User: The target is the Activator of Hsp90 ATPase homologue 1/2-like C-terminal domain-containing protein from the Terrabacteria group.

Target sequence: MTTKDPNITAAIDGEPVAATLDPAADGYTLTMERQLDHPVDLVWAMLTDPAQLERWSPIVPDRALDSTGPASSRENPDDEPVDVEVLEVSAPTLLVHRWGPHRLTWRLTEEGDGTRLRLEHWFAERAEAPSFGAGWHVCFGGLTAALAHQEVGRAVGPLAMDYGWEQLHTRYADLLGAPTHAG

Starting minibinder sequence: LKKRKGLPKTLPYWLRTPEERKIVRELLELIDEAEKISEEYAEKVAKEFLEKHPEFAEFYKDYKRNRR

A model of the two together, with the target as the first chain:
Amino acid sequence: MTTKDPNITAAIDGEPVAATLDPAADGYTLTMERQLDHPVDLVWAMLTDPAQLERWSPIVPDRALDSTGPASSRENPDDEPVDVEVLEVSAPTLLVHRWGPHRLTWRLTEEGDGTRLRLEHWFAERAEAPSFGAGWHVCFGGLTAALAHQEVGRAVGPLAMDYGWEQLHTRYADLLGAPTHAG
Amino acid sequence: LKKRKGLPKTLPYWLRTPEERKIVRELLELIDEAEKISEEYAEKVAKEFLEKHPEFAEFYKDYKRNRR
Repeated sequence: MTTKDPNITAAIDGEPVAATLDPAADGYTLTMERQLDHPVDLVWAMLTDPAQLERWSPIVPDRALDSTGPASSRENPDDEPVDVEVLEVSAPTLLVHRWGPHRLTWRLTEEGDGTRLRLEHWFAERAEAPSFGAGWHVCFGGLTAALAHQEVGRAVGPLAMDYGWEQLHTRYADLLGAPTHAG
Repeated sequence: LKKRKGLPKTLPYWLRTPEERKIVRELLELIDEAEKISEEYAEKVAKEFLEKHPEFAEFYKDYKRNRR
């Protein structure tokens, strides 16, 4: 029996397909933003605290991401660890860390009573951009739901298929001009 | 398609090609229909499908893990 979290679905459907993709060094940076109706300190906890990250993120680190240095993450407990070394952190507004061979930069800005979240995700292959755009769109739906609700589903990894990842992939491919064929 | 060690284990790296996306879509559609009957029947349908596509067995395990 399949049960989607309606709060996650609503958050996904409430956001337009929007991102930019720019060349950067030997790769590309995908930029996505969300306006969140929550104070910056709460959003910061959602990006840095493993117990909070577990509620919505594919990145569940082995320690808080609040100081520079080594860290490892897993999407699920029995996964092989992935490098999420913290490269720079300035609480509560800036976090830069690895994600395997990728780099993620999280920027938070107070806007009114809420927070503007900006993700800059660097990766080497342009063709991956629509897939990551779709993936983050689903995960940010989880983030939005987790900020508003104590209990939320965990829409990461393969479960993103229940939340429309394939349709989002097509839409992000159209937006970003990336090839839909891989391989 | 082989996964590279150290890469994030995320949906973009599971479903790199249109063919992979089609196979998984077929699996999940079959499961969704079978679940209308029972979870036990859906597991049977999934097992039969995965005998033909064993490369997606771990995908299915992770899929089920997070559905609770």

All structures and binding effects here are computed predictions, not experimental measurements.

Is binding lost with the binder swaps R16L and D32E?

Model: No, it is predicted to improve, so this variant becomes the parent, the best design so far. Loop position 16 has no steady target contact with either side chain, and position 32 in helix 2 only loses a faint touch on target T2. Elsewhere, binder T10 gains a hydrogen bond to the target G157 backbone, while binder R67 loses its salt bridge to target D162. These contacts leave the gain largely unexplained.

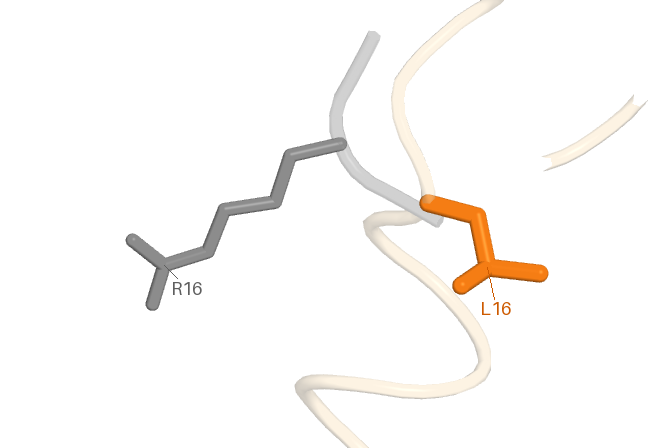
R16L, with the old side chain gray and the new one orange; target residues, blue in the close-ups, are too distant to appear here. Here and below, any dashes link polar atoms that lie close in one sampled model; the discussion ignores those that don't recur across predictions.

User: Would the E32N and F59Y variant outcompete the parent for the target?

Model: No, it would plausibly lose by a wide margin, and no reliable complex is predicted. In the parent, E32 has no steady contact, while F59 in helix 4 rests on target P158. Tyrosine's added hydroxyl may suit that nonpolar contact poorly, though E32N could contribute.

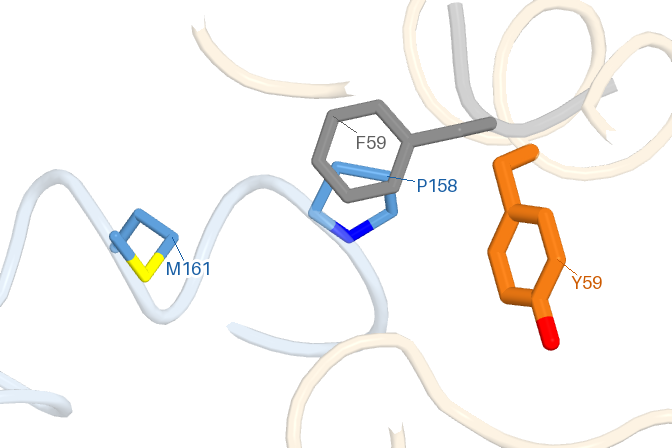
F59Y with target P158 and M161.

User: Do L28R and R65A give the target a stronger partner?

Model: No, a much weaker one is predicted, with no dependable placement. L28 in helix 2 lies against target M161, where arginine would put a charge beside a greasy side chain. R65 in helix 4 leans on target N76 and forms a salt bridge with D78, which alanine cannot do. Either change could be costly.

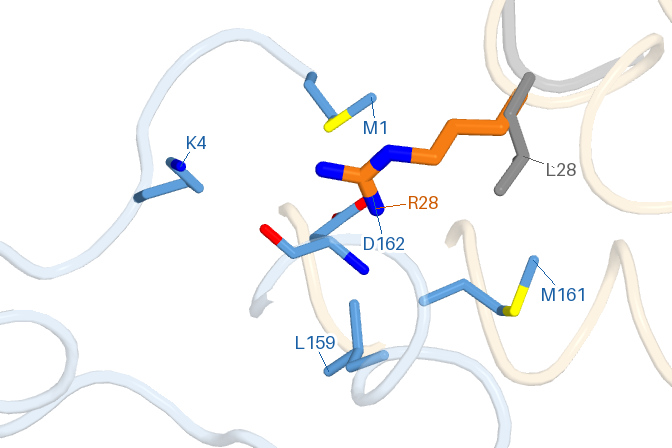
L28R laid onto the parent's pose, with target L159, M161 and D162.

User: Is binding gained or reduced with Y63F and R68L?

Model: Reduced, in the prediction. Position 63 in helix 4 still covers target P158, L159 and D162, but without the hydroxyl it loses its hydrogen bond to D162. The binder's last residue trades a glancing contact with target R154 for packing on G153. The lost hydrogen bond is a plausible cause, though it is not isolated.

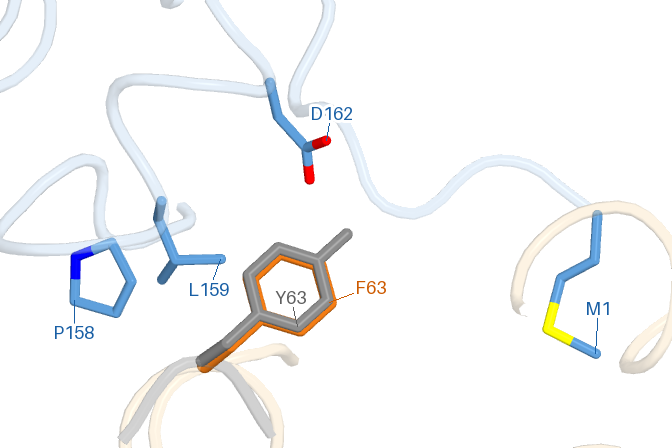
Y63F with target P158, L159 and D162.

User: Do R21K and F59L improve recognition of the target?

Model: No, predicted recognition worsens sharply, leaving the binding arrangement uncertain. The parent's R21, in helix 2, lies against target W165 and H169 and hydrogen-bonds to H169. Lysine keeps the charge but lacks arginine's flat, far-reaching tip. Leucine at 59 removes the ring that meets target P158, so shape may matter at either site.

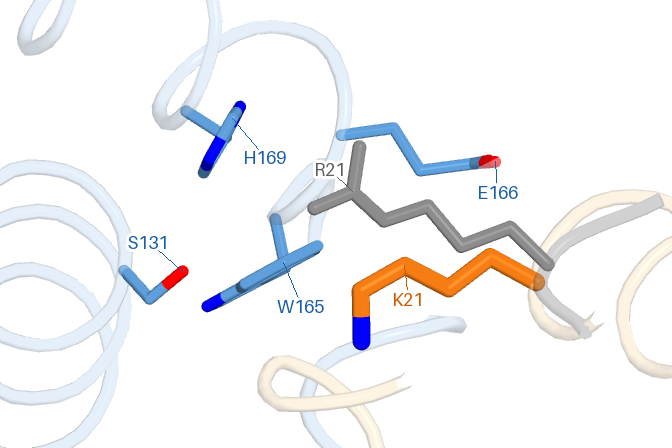
R21K laid onto the parent's pose, with target W165, E166 and H169.

User: Does the W14Q and E35S variant gain or lose affinity?

Model: It loses a great deal of predicted affinity, and no convincing pose emerges. W14 in helix 1 fills a largely nonpolar pocket of target W99, F132, G135, W136, C139 and W165. Smaller, polar glutamine is a poor substitute for that ring system. E35 in helix 2 only grazes target M1, making W14Q the likelier cause.

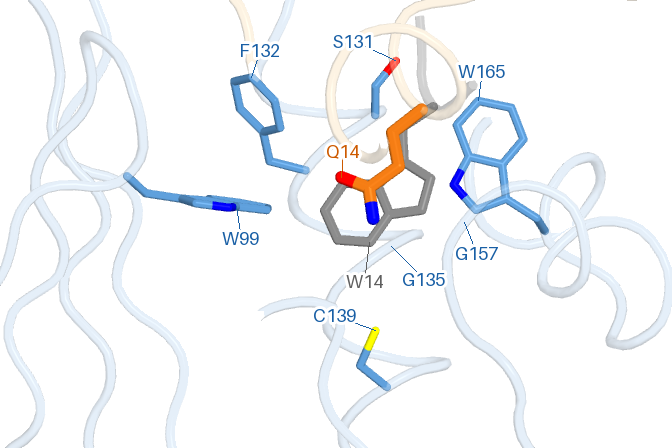
W14Q with target W99, F132, G135, C139 and W165.

User: Is binding lost with R25M and Y63F?

Model: Yes, predicted binding declines steeply, with no trustworthy complex. R25 in helix 2 forms a salt bridge with target E166 and a hydrogen bond to the M161 backbone, and methionine can supply neither. Y63F again removes the hydroxyl that bonds to target D162. The larger drop than with Y63F and R68L suggests that R25 matters.

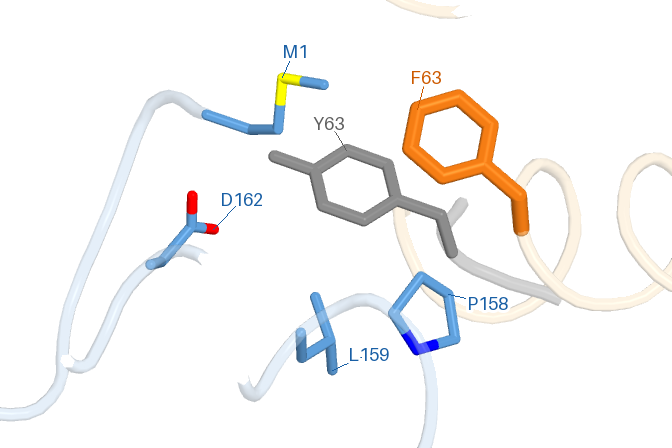
Y63F with target P158, L159 and D162.

User: Would the E32M and R65N variant outcompete the parent?

Model: No, it would plausibly lose badly, and its position on the target is unresolved. E32 has no steady contact to give up, whereas short, neutral asparagine cannot reproduce R65's salt bridge with target D78. That points toward position 65 without clearing E32M.

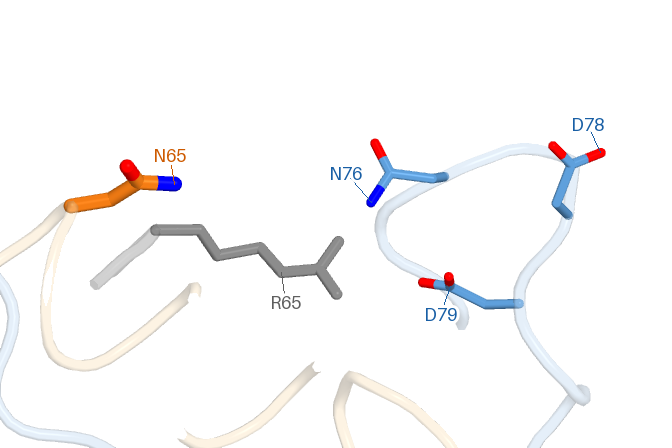
R65N with target N76, D78 and D79.

User: Do Y13F and W14T give the target a stronger partner?

Model: No, a weaker one is predicted. In helix 1, F13 keeps tyrosine's packing on target G157 and P158 and adds M161. T14 keeps the backbone hydrogen bond to target S131, but of the pocket residues it packs only against W165. New polar links from binder T10, D62 and R67 to target E75, N76 and D162, respectively, apparently cannot make up for the vacated pocket.

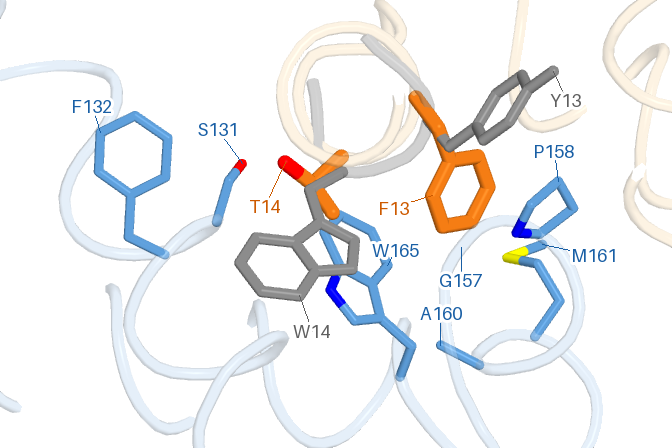
W14T and Y13F with target S131, F132, P158, M161 and W165.

User: Is binding gained or reduced with V24F and R67H?

Model: Reduced, according to the prediction. Position 24 in helix 2 touches target M161 either way. H67 in helix 4 keeps arginine's contact with target L159, adds T2, and hydrogen-bonds to D162 and the M1 and T3 backbones. Binder T10, however, loses its backbone hydrogen bond to target E75. The bulkier F24 may shift the fit, but the contacts give no clear answer.

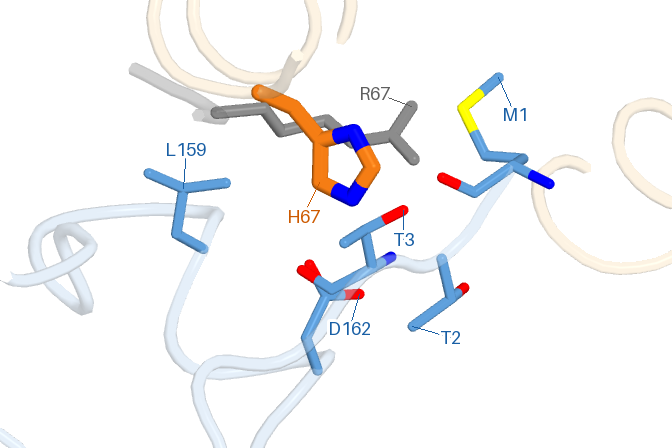
R67H with target M1, T2, T3, L159 and D162.

User: Do P12A and R67K improve recognition of the target?

Model: Yes, predicted recognition improves greatly, and this variant becomes the parent. K67 keeps the contact with target L159, adds T3 and forms a salt bridge with D162. Position 12 has no steady contact before or after, but alanine may let helix 1 settle differently than rigid proline does. Binder T10 gains a hydrogen bond to target E75, while V24 leaves target M161. Neither swap can take sole credit.

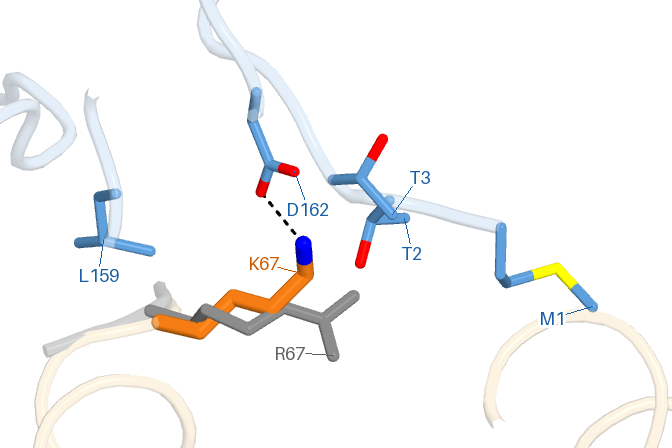
R67K with target T3, L159 and D162.

User: Does the Y63W and N66L variant gain or lose affinity?

Model: It gains predicted affinity and becomes the new parent. W63 still covers target P158 and L159 and hydrogen-bonds to D162, which its ring NH allows and phenylalanine does not. Also in helix 4, L66 gives up asparagine's hydrogen bonds to target N76 and R154, but extends its packing from L159 to V156 and P158. Together they plausibly cover this nonpolar patch better.

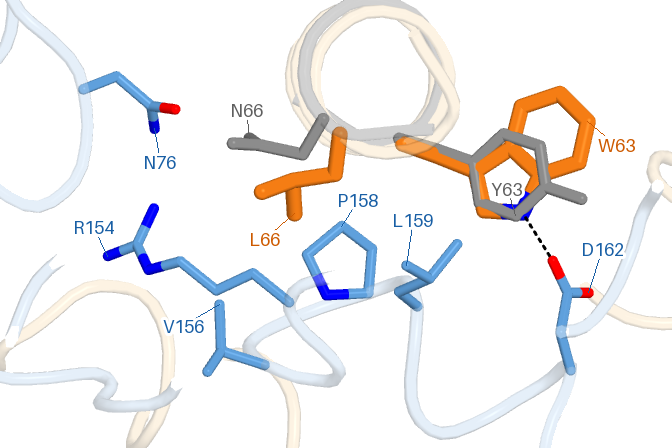
Y63W and N66L with target V156, P158, L159 and D162.

User: Is binding lost with W14L and R25K?

Model: Yes, predicted binding declines sharply. L14 still touches target F132, G135 and W165 but misses W99, W136 and C139, suggesting that a nonpolar side chain alone is not enough. K25 keeps the salt bridge to target E166 but loses the hydrogen bond to the M161 backbone. Binder K9 and T10 also lose hydrogen bonds to target E75 and G157, respectively.

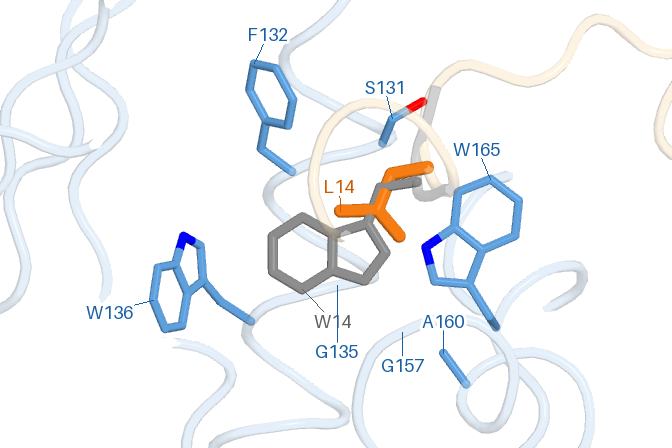
W14L with target F132, G135, W136 and W165.

User: Would the R4Q and W14S variant outcompete the parent?

Model: No, it would plausibly lose. Loop residue R4 gives up only a faint touch on target G183. S14 keeps the backbone hydrogen bond to target S131 but none of the pocket packing, the probable cost. The drop is smaller than for W14L with R25K, so side-chain size at 14 does not by itself explain the ranking.

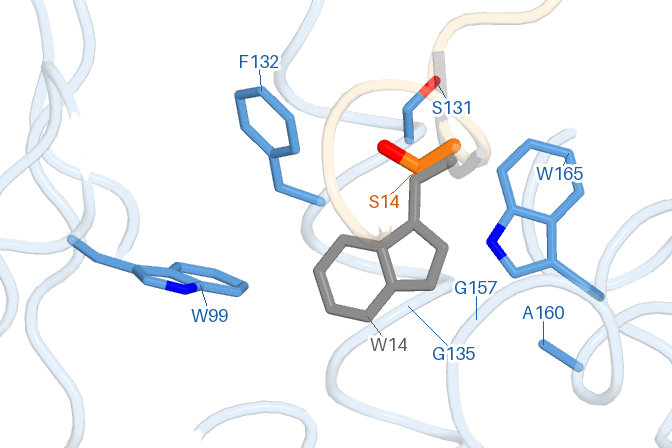
W14S with target W99, S131, F132 and W165.

User: Do T10I and R65L give the target a stronger partner?

Model: No, a far weaker one is predicted. I10 in helix 1 still packs against target P58, W99 and G157, but loses threonine's hydrogen bonds to E75 and the G157 backbone. L65 stays against target N76 without the salt bridge to D78. Both swaps keep packing while removing polar links, which likely hurts.

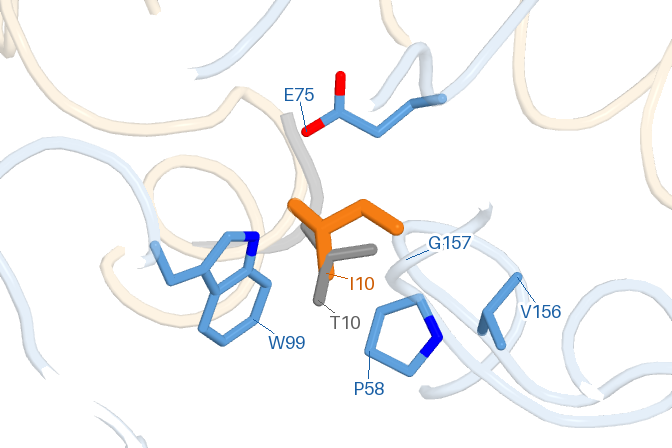
T10I with target P58, E75, W99 and G157.

User: Is binding gained or reduced with T10F and W14L?

Model: Greatly reduced, in the prediction. F10 reaches target G135, C139 and V156 and keeps its backbone hydrogen bond to E75, but loses the bonds threonine's hydroxyl makes to E75 and G157. L14 again misses target W99, W136 and C139. The added ring at 10 appears unable to replace what is lost.

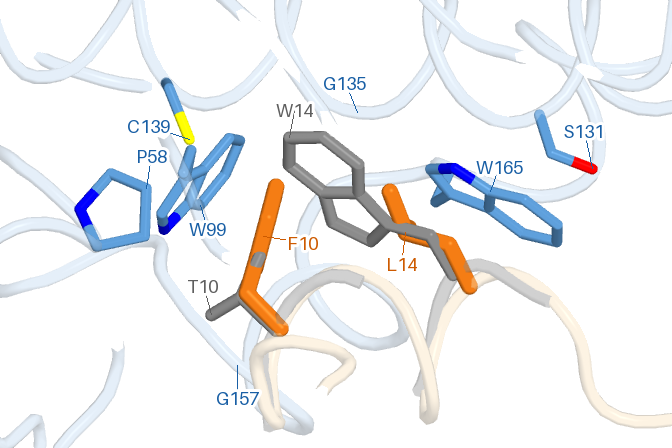
W14L and T10F with target P58, W99, G135, C139 and W165.

User: Do L11F and R65K improve recognition of the target?

Model: No, predicted recognition is much worse. F11 in helix 1 keeps leucine's contacts with target W99, H102 and F132 and adds P101. K65 keeps the salt bridge to target D78 but leaves N76. Meanwhile, binder T10 loses target G157 and binder W14 loses target W165. The larger ring may nudge helix 1 out of place, though lysine could share the blame.

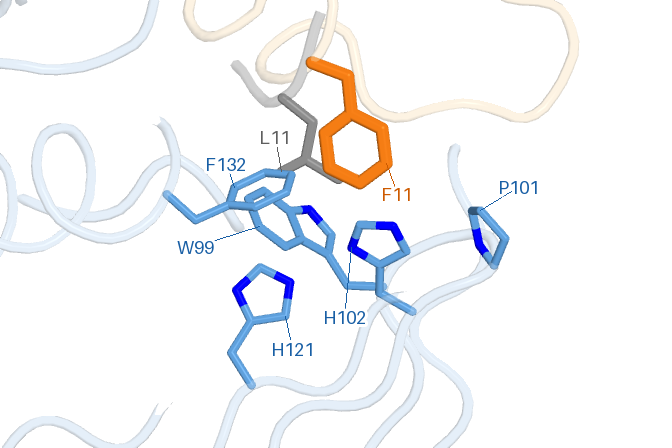
L11F with target W99, P101, H102 and F132.

User: Which design is best overall, and what does this target want from a binder?

Model: The best carries R16L, D32E, P12A, R67K, Y63W and N66L. It is predicted to bind far better than the start, with a confidently modelled interface.

Final sequence: LKKRKGLPKTLAYWLLTPEERKIVRELLELIEEAEKISEEYAEKVAKEFLEKHPEFAEFYKDWKRLKR

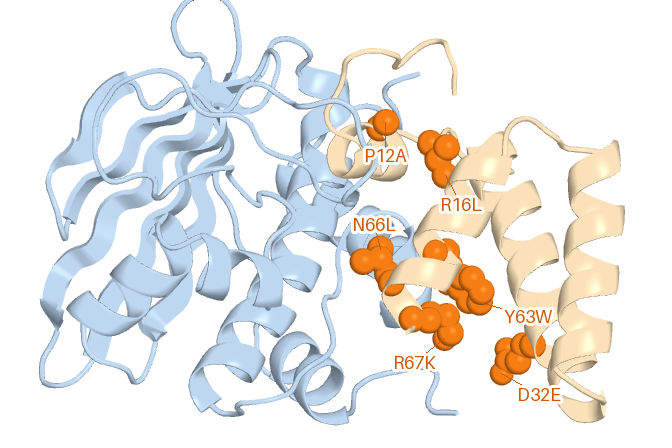
The final complex, with the target pale blue, the binder pale orange and the side chains that differ from the start as orange spheres.

Because the swaps come in pairs, each position's role is inferred. In binder helix 1, the predictions favor W14 filling the pocket between target W99, F132 and W165, with leucine beside it at 11. Position 10 suits a small hydrogen-bonding residue, threonine, facing target E75 and G157. In helix 2, they favor R21 against target W165 and R25 reaching target M161 and E166.

In helix 4, they favor nonpolar cover for target V156, P158 and L159 from F59, W63 and L66, with a hydrogen-bond donor at 63 for target D162. R65 suits target N76 and D78. K67 rests on target T3 and L159, although its salt bridge to D162 is absent from the final model.

The predictions argue against shrinking W14, enlarging L11, making position 10 nonpolar, replacing F59, putting a charge at 28, or removing the donor at 63. They also disfavor variants that replace the arginines at 21, 25 or 65, even with lysine.